A tryptophan sits on a helical stretch of the integrase from the Stutzerimonas stutzeri group, at a site where nonpolar side chains mingle with charged ones. That site was the target for a nanobody. Every structure and outcome here reflects a model's prediction of the interface, and none was measured at the bench.

Target sequence: MISHILARIRWNGLSPLHQRRHSTRIKVMLNAMAERFPHLKHPEQVKLKHLCWLHDMWLIKQGFADATRSDYKRSMALLVAALGGSLHWQSALNMTKDSRKGGRPETCKAIKTKRRS

Starting nanobody: QVQLQESGGGLVQPGGSLRLSCAASGRTLSGDTASWFRQAPGKEREFVAVAFWRIGITFYADSVQGRFTVSRDDAKNTVYLQMNSLKPEDTAVYYCAIFVYEDDGYDDRYWGQGTQVTVSS

This is the structural model for those sequences.
């Protein structure tokens, strides 16, 4: 699963150093997801709820400094795109340009209340 | 139910080395993510290092990169922090922590009691 997802990432002109840094963080997140949800064997089995768990539970619980946590969120955006993620997934994970300006997101737990779009 | 106990702290001169130990009981650490934090007097607890054992990846805070190394001994159920080239700014109480994935969905982090490291000129 992890290698298939990594092969789908679009690097959009990022330097080799930045590509390696993103790949390392994405491997960490995918490993965490696979340990938490051991039934996930194929990329198409990954659903928004698994990404919500990464964003709202796992990442917060790691205790990283703010800069490192932001780096992981940037890497998570590449992961979401590699999984074929829609604007719905990006909005739910607060990855759109305007999301950070609007204050703290109610993240994935608020998805059901915000499914009007 | 999981308990973590740090040890190996002490007084050391600048440029010296220490190895901190974090012994776990009540749980085998085989797949758990292990991390180290520190807290200097009057400051907030800050991240030092994390090890993702299953995939062989470690991360270090910029301030300790190249000087500190995380390792473990599975037979002793113990995680280590090797601290080399110590500086006065490394003076702090050091805490180990593990992140546990629970089947009930209440994943959580467990903390040790801390061990004092003092680096004095």
């Amino acid at each position: 699963m992890i290698s298939h997802i990594l092969a789908r990432i679009r690097w959009n002109g990022l330097s080799p150093l930045h590509q390696r840094r993103h790949s390392t963080r994405i491997k960490v997140m995918l490993n965490a997801m696979a340990e938490r949800f051991p039934h996930l064997k194929h990329p198409e089995q990954v659903k928004l709820k698994h990404l919500c768990w990464l964003h709202d539970m796992w990442l917060i619980k790691q205790g990283f400094a703010d800069a490192t946590r932001s780096d992981y969120k940037r890497s998570m955006a590449l992961l979401v795109a590699a999984l074929g993620g829609s604007l719905h997934w990006q909005s739910a994970l607060n990855m759109t340009k305007d999301s950070r300006k609007g204050g703290r997101p109610e993240t994935c737990k608020a998805i059901k209340t915000k499914r009007r779009s | 139910q999981v308990q973590l106990q740090e040890s190996g702290g002490g007084l050391v001169q600048p440029g010296g080395s220490l190895r901190l130990s974090c012994a776990a009981s009540g749980r085998t650490l085989s797949g758990d993510t292990a991390s180290w934090f520190r807290q200097a007097p009057g400051k907030e607890r800050e991240f030092v290092a994390v090890a993702f054992w299953r995939i062989g990846i470690t991360f270090y805070a910029d301030s300790v990169q190249g000087r500190f190394t995380v390792s473990r001994d599975d037979a002793k159920n113990t995680v280590y922090l090797q601290m080399n080239s110590l500086k006065p700014e490394d003076t702090a109480v050091y805490y180990c922590a593990i992140f546990v994935y629970e089947d009930d969905g209440y994943d959580d982090r467990y903390w040790g009691q801390g061990t004092q490291v003092t680096v004095s000129s």

Numbering runs sequentially along each chain, not by an antibody scheme.

## Round 1: Phe52Ile

All told, the Phe52Ile variant was predicted to bind the target much more weakly than the starting design. In CDR2, Phe52 had rested against target Val28 and that tryptophan, Trp58, whereas the variant found no reliable pose. Isoleucine probably could not replace the ring's broad face.

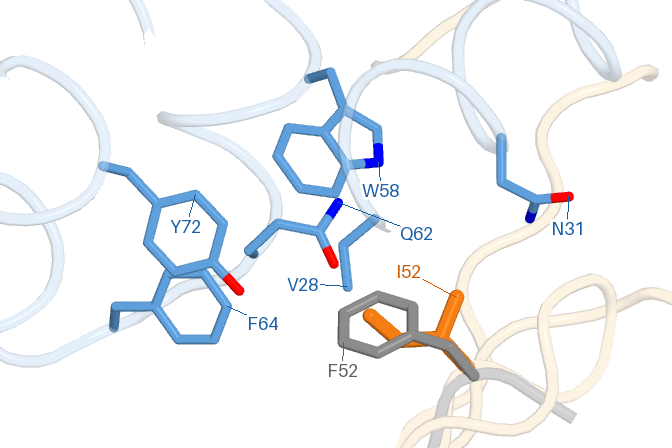
Phe52Ile laid onto the earlier pose near target Val28 and Trp58, with the old side chain gray, the new one orange and target residues blue. Only one of the repeated predictions is pictured each time, with dashes for its possible hydrogen bonds; the text counts only contacts that most of the models share.

## Round 2: Ile55Leu

Carrying Ile55Leu, the binder was expected to attach far less firmly. Ile55 of CDR2 had lain against target Val28 and Asn31, and with leucine the placement became uncertain. The two are isomers, so branching farther from the backbone may have been a poor fit.

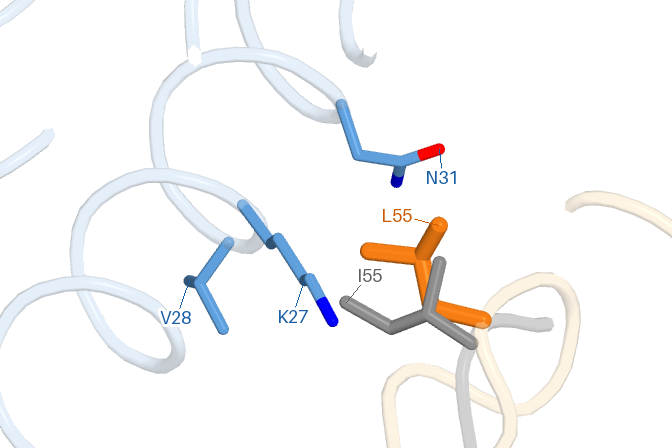
Ile55Leu with target Lys27, Val28 and Asn31.

## Round 3: Phe99His

With Phe99His, predicted binding was much worse. Phe99 in CDR3 had leaned on target Trp58 and Lys61, and no dependable pose survived the change. A smaller, polar ring presumably suited the tryptophan and the lysine's hydrocarbon stem less well.

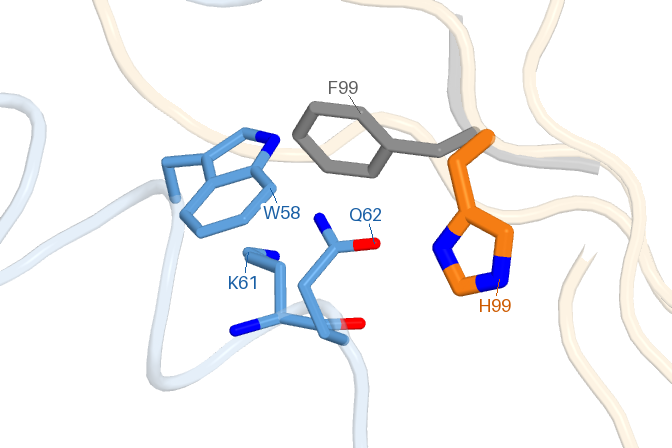
Phe99His laid onto the earlier pose near target Trp58 and Lys61.

## Round 4: Arg109Glu

The Arg109Glu variant bound much more weakly in the model. Arg109 of CDR3 had hydrogen-bonded to the backbone of target Lys61 and nestled against Gln62. The variant could not be placed with confidence, perhaps because glutamate cannot donate that bond and added a negative charge beside the binder's Asp107 and Asp108.

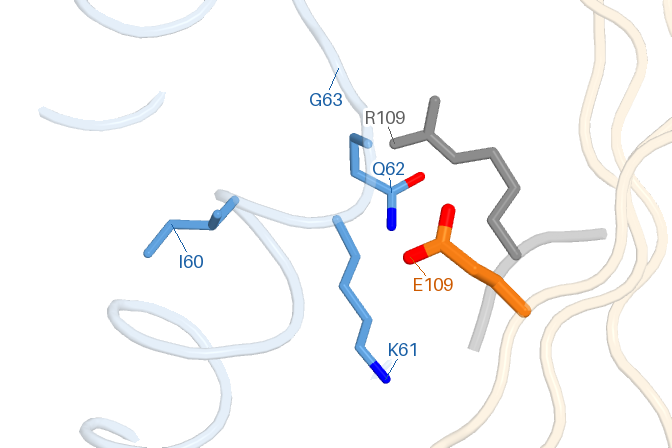
Arg109Glu with target Lys61 and Gln62.

## Round 5: Gly105Ile

Carrying Gly105Ile, the binder was predicted to attach less firmly. Gly105 in CDR3 had only grazed target Arg36, so lost contacts hardly explained the uncertain pose that followed. The loop may have needed glycine's flexibility.

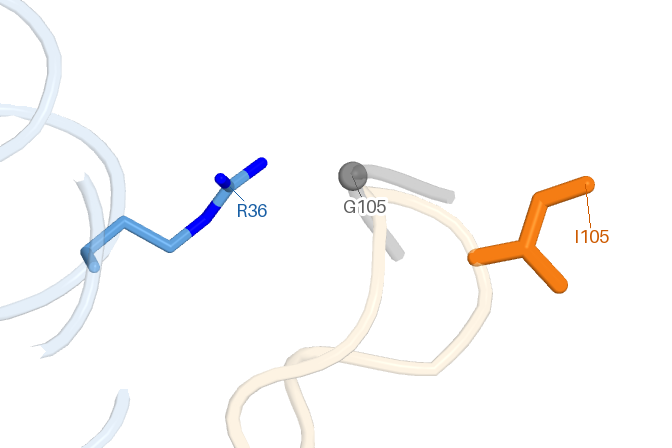
Gly105Ile laid onto the earlier pose near target Arg36.

## Round 6: Thr33Leu

With Thr33Leu, computed binding was far worse. Thr33 of CDR1 had just brushed target Gln62, and leucine left the binder without a settled position. There was possibly no room for a larger nonpolar group.

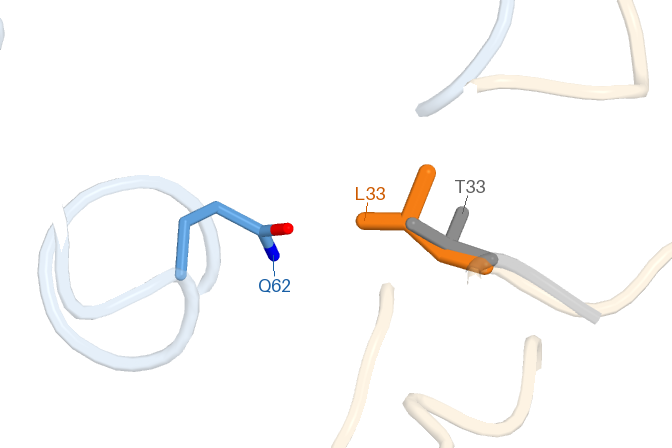
Thr33Leu laid onto the earlier pose near target Gln62.

## Round 7: Thr33Ser

Overall, the Thr33Ser variant was predicted to bind more strongly, and it became the best design so far. Serine gave up the faint touch on target Gln62 and made no lasting contact, while binder Asp107 gained packing against target Arg36. Removing a methyl group may have let neighboring loops settle.

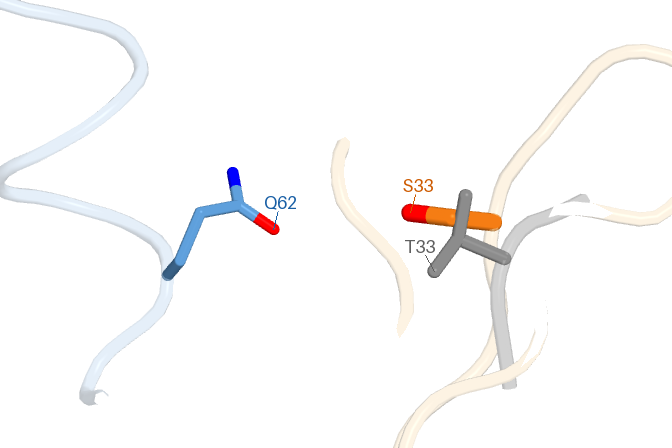
Thr33Ser with target Gln62.

## Round 8: Tyr101Phe

Carrying Tyr101Phe, the binder was expected to attach about as firmly as the best design so far, and the substitution was not kept. Both rings at this CDR3 position lay against target Glu35, Arg36 and Trp53, suggesting that the hydroxyl added little.

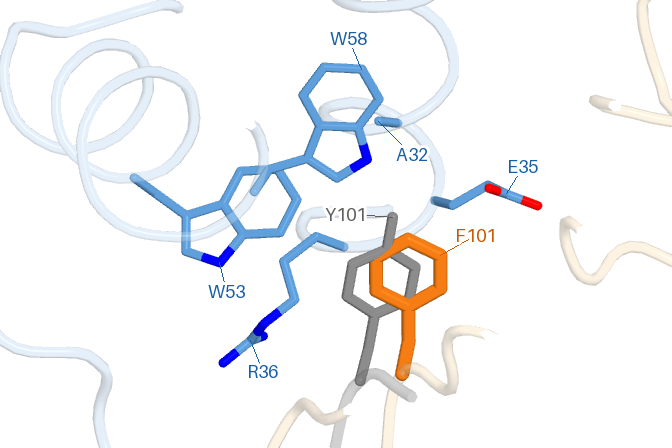
Tyr101Phe with target Glu35, Arg36 and Trp53.

## Round 9: Ile57Leu and Asp107Ile

With Ile57Leu and Asp107Ile together, predicted binding was much worse. Ile57 in CDR2 had covered target Thr24, Lys27 and Val28. Asp107 had formed a salt bridge with target Arg36 and a hydrogen bond to target Trp53, neither possible for an isoleucine side chain. That loss could explain why no credible pose emerged, but neither substitution was tested alone.

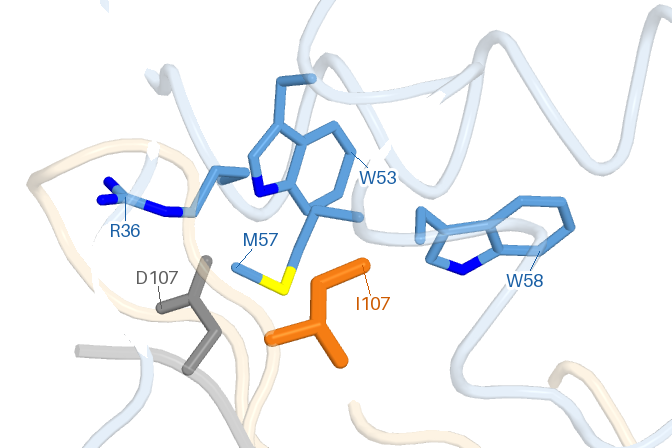
Asp107Ile laid onto the earlier pose near target Arg36 and Trp53.

## Round 10: Ile57Ala

The Ile57Ala variant bound more strongly in the model and was carried forward. Alanine gave up the contacts with target Thr24, Lys27 and Val28, merely skimming Asn31, and the pose shifted. Binder Phe52 left target Trp58 and gained Asn31. In the framework, Phe37 moved from target Gly63 to Phe64 and Glu44 reached Ala65, although Val50 of CDR2 lost target Phe64. The bulky isoleucine may have obstructed this arrangement.

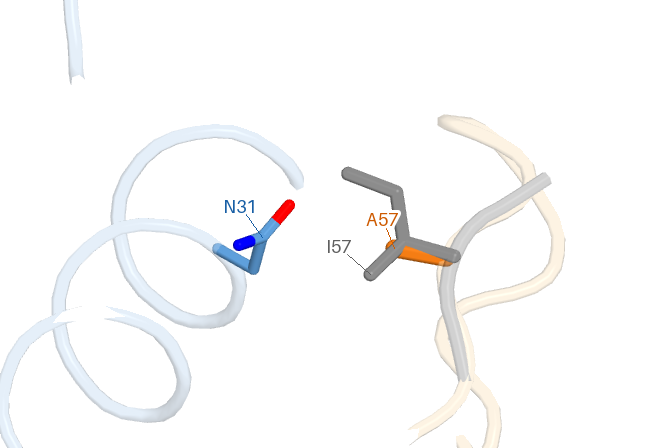
Ile57Ala near target Asn31, with the old binder laid onto the new pose.

## Round 11: Phe52Tyr and Ile55Thr

Carrying Phe52Tyr and Ile55Thr, the binder was predicted to attach with about equal firmness, so neither was retained. Tyr52 kept the ring's contacts with target Val28, Asn31, Ala32 and Glu35 and added a hydrogen bond to the Val28 backbone. Thr55 stayed against target Asn31 and hydrogen-bonded to it, but lost Glu35. The new bonds may only have repaid the cost of removing water from the hydroxyls.

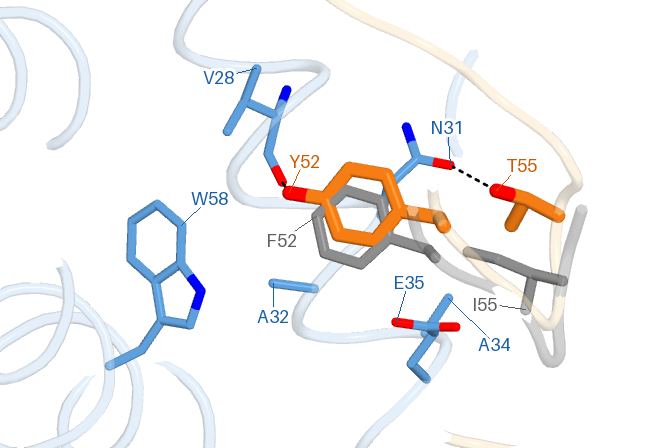
Phe52Tyr and Ile55Thr with target Val28, Asn31, Ala32 and Glu35.

## Round 12: Tyr101His and Tyr106Gln

With Tyr101His and Tyr106Gln, modelled binding was better, and both joined the best design so far. Tyr101 had contacted target Glu35 and Arg36, hydrogen-bonding to the former, while histidine kept only Arg36. Also in CDR3, position 106 traded a marginal contact with target Thr113 for one with Met57. These contacts did not explain the gain, and neither substitution could be credited alone.

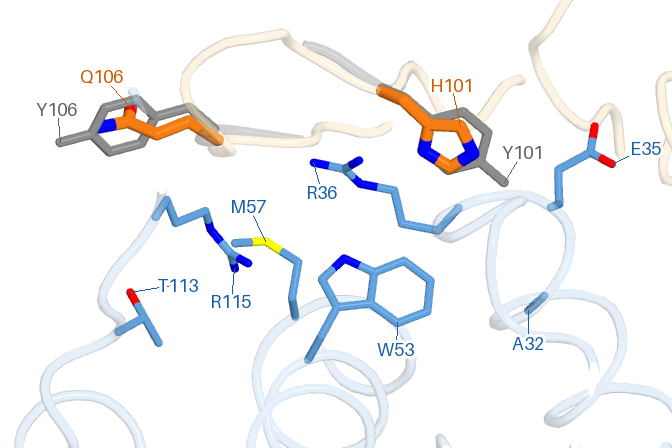
Tyr101His and Tyr106Gln with target Glu35, Arg36, Met57 and Thr113.

## Round 13: Arg109Thr

On balance, the Arg109Thr variant was predicted to bind about the same and was set aside. Arginine had lain along target Lys61 and Gln62, hydrogen-bonding to the backbone and side chain of Gln62. Threonine instead touched Lys61 and bonded to its backbone. A neutral hydrogen-bond donor apparently sufficed.

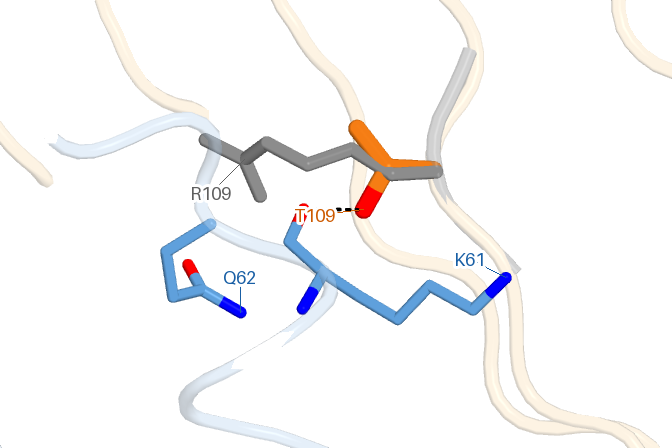
Arg109Thr with target Lys61 and Gln62.

## Round 14: Ile55Gly and Arg109Gln

Carrying Ile55Gly and Arg109Gln, the binder was expected to attach more firmly, and both were kept. Glycine gave up Ile55's contact with target Asn31 and its backbone hydrogen bond to Glu35. Gln109 still lay against target Gln62 and bonded to its backbone, but lost Lys61 and the side-chain bond. Elsewhere, binder Ser33 gained a backbone hydrogen bond to target Glu35 and binder Asp108 settled against target Lys61, while the binder's Arg54, Glu102 and Asp107 lost some contacts. The loops may have fitted more easily, though the two substitutions' shares were unknown.

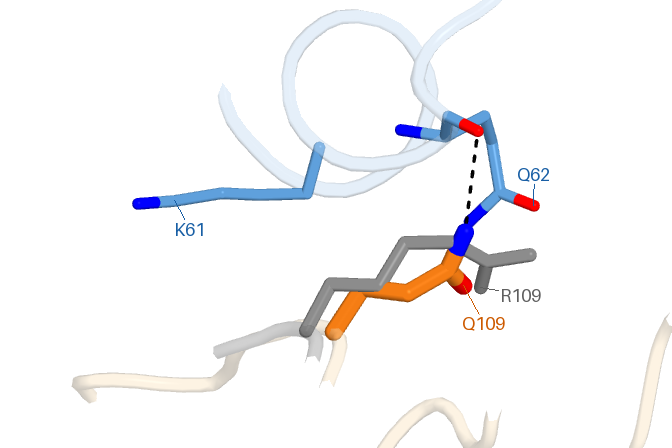
Arg109Gln with target Lys61 and Gln62.

## Round 15: Ala57Gly

With Ala57Gly, the binder was predicted to bind about equally well, so alanine stayed. The light touch on target Asn31 disappeared. Binder His101 gained a hydrogen bond to target Glu35, while binder Arg54 lost contacts with Glu35 and Pro38, changes that may have cancelled out.

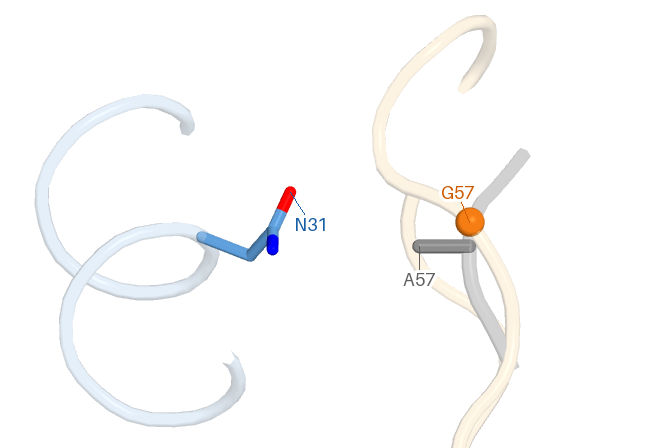
Ala57Gly with target Asn31.

## Round 16: Trp53Arg and Asp107Trp

The variant with binder substitutions Trp53Arg and Asp107Trp bound far more weakly in the model. The binder's Trp53, in CDR2, had made a backbone hydrogen bond to target Glu35. Asp107 had paired with target Arg36, bonded to the target's Trp53 and touched Met57. No trustworthy pose remained, plausibly because a bulky ring replaced that acid, although the arginine could have contributed.

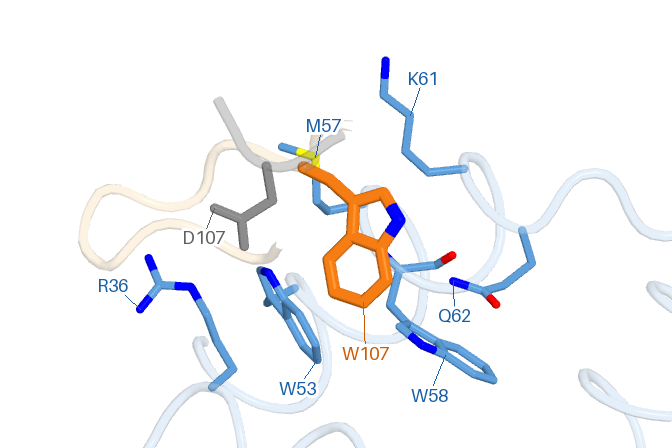
Asp107Trp laid onto the earlier pose near target Arg36, Trp53 and Met57.

## The final design

The best design overall came from round 14 and carried Thr33Ser, Ile55Gly, Ile57Ala, Tyr101His, Tyr106Gln and Arg109Gln. It was predicted to bind far better than the start, with a confidently modelled interface.

Final nanobody: QVQLQESGGGLVQPGGSLRLSCAASGRTLSGDSASWFRQAPGKEREFVAVAFWRGGATFYADSVQGRFTVSRDDAKNTVYLQMNSLKPEDTAVYYCAIFVHEDDGQDDQYWGQGTQVTVSS

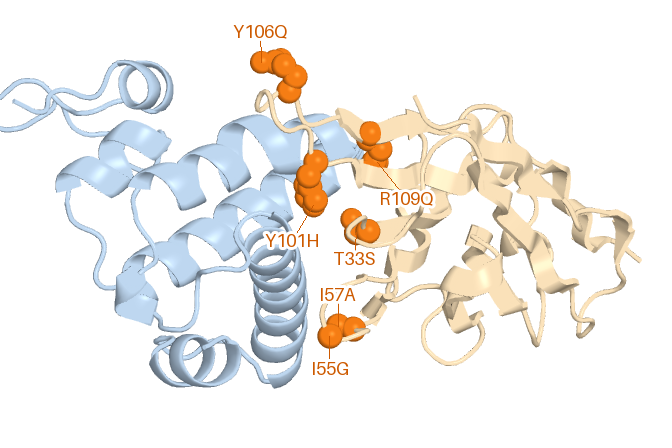
The final complex, with the target pale blue, the binder pale orange and side chains that differ from the start as orange spheres.

The predictions favored an aromatic core: binder Phe52 and Phe59 on the target helix around Val28 and Asn31, Phe99 against target Trp53, Trp58 and Lys61, and framework Phe37 and Phe47 on target Phe64. Around it, the binder's Asp107, Asp108 and Asp62 paired with target Arg36, Lys61 and Arg21, respectively, while the backbone at binder positions 33, 53 and 54 hydrogen-bonded to target Glu35. Of these aromatics and acids, only positions 52, 99 and 107 were varied.

On the binder, the predictions also favored small residues at 33, 55, 57 and 105, a ring at 101 facing target Arg36, and a hydrogen-bond donor at 109. They argued against leucine at 33 or 55, isoleucine at 52 or 105, histidine at 99 and glutamate at 109. Replacing Asp107 with a nonpolar residue also looked best avoided, though it was only tried alongside other substitutions.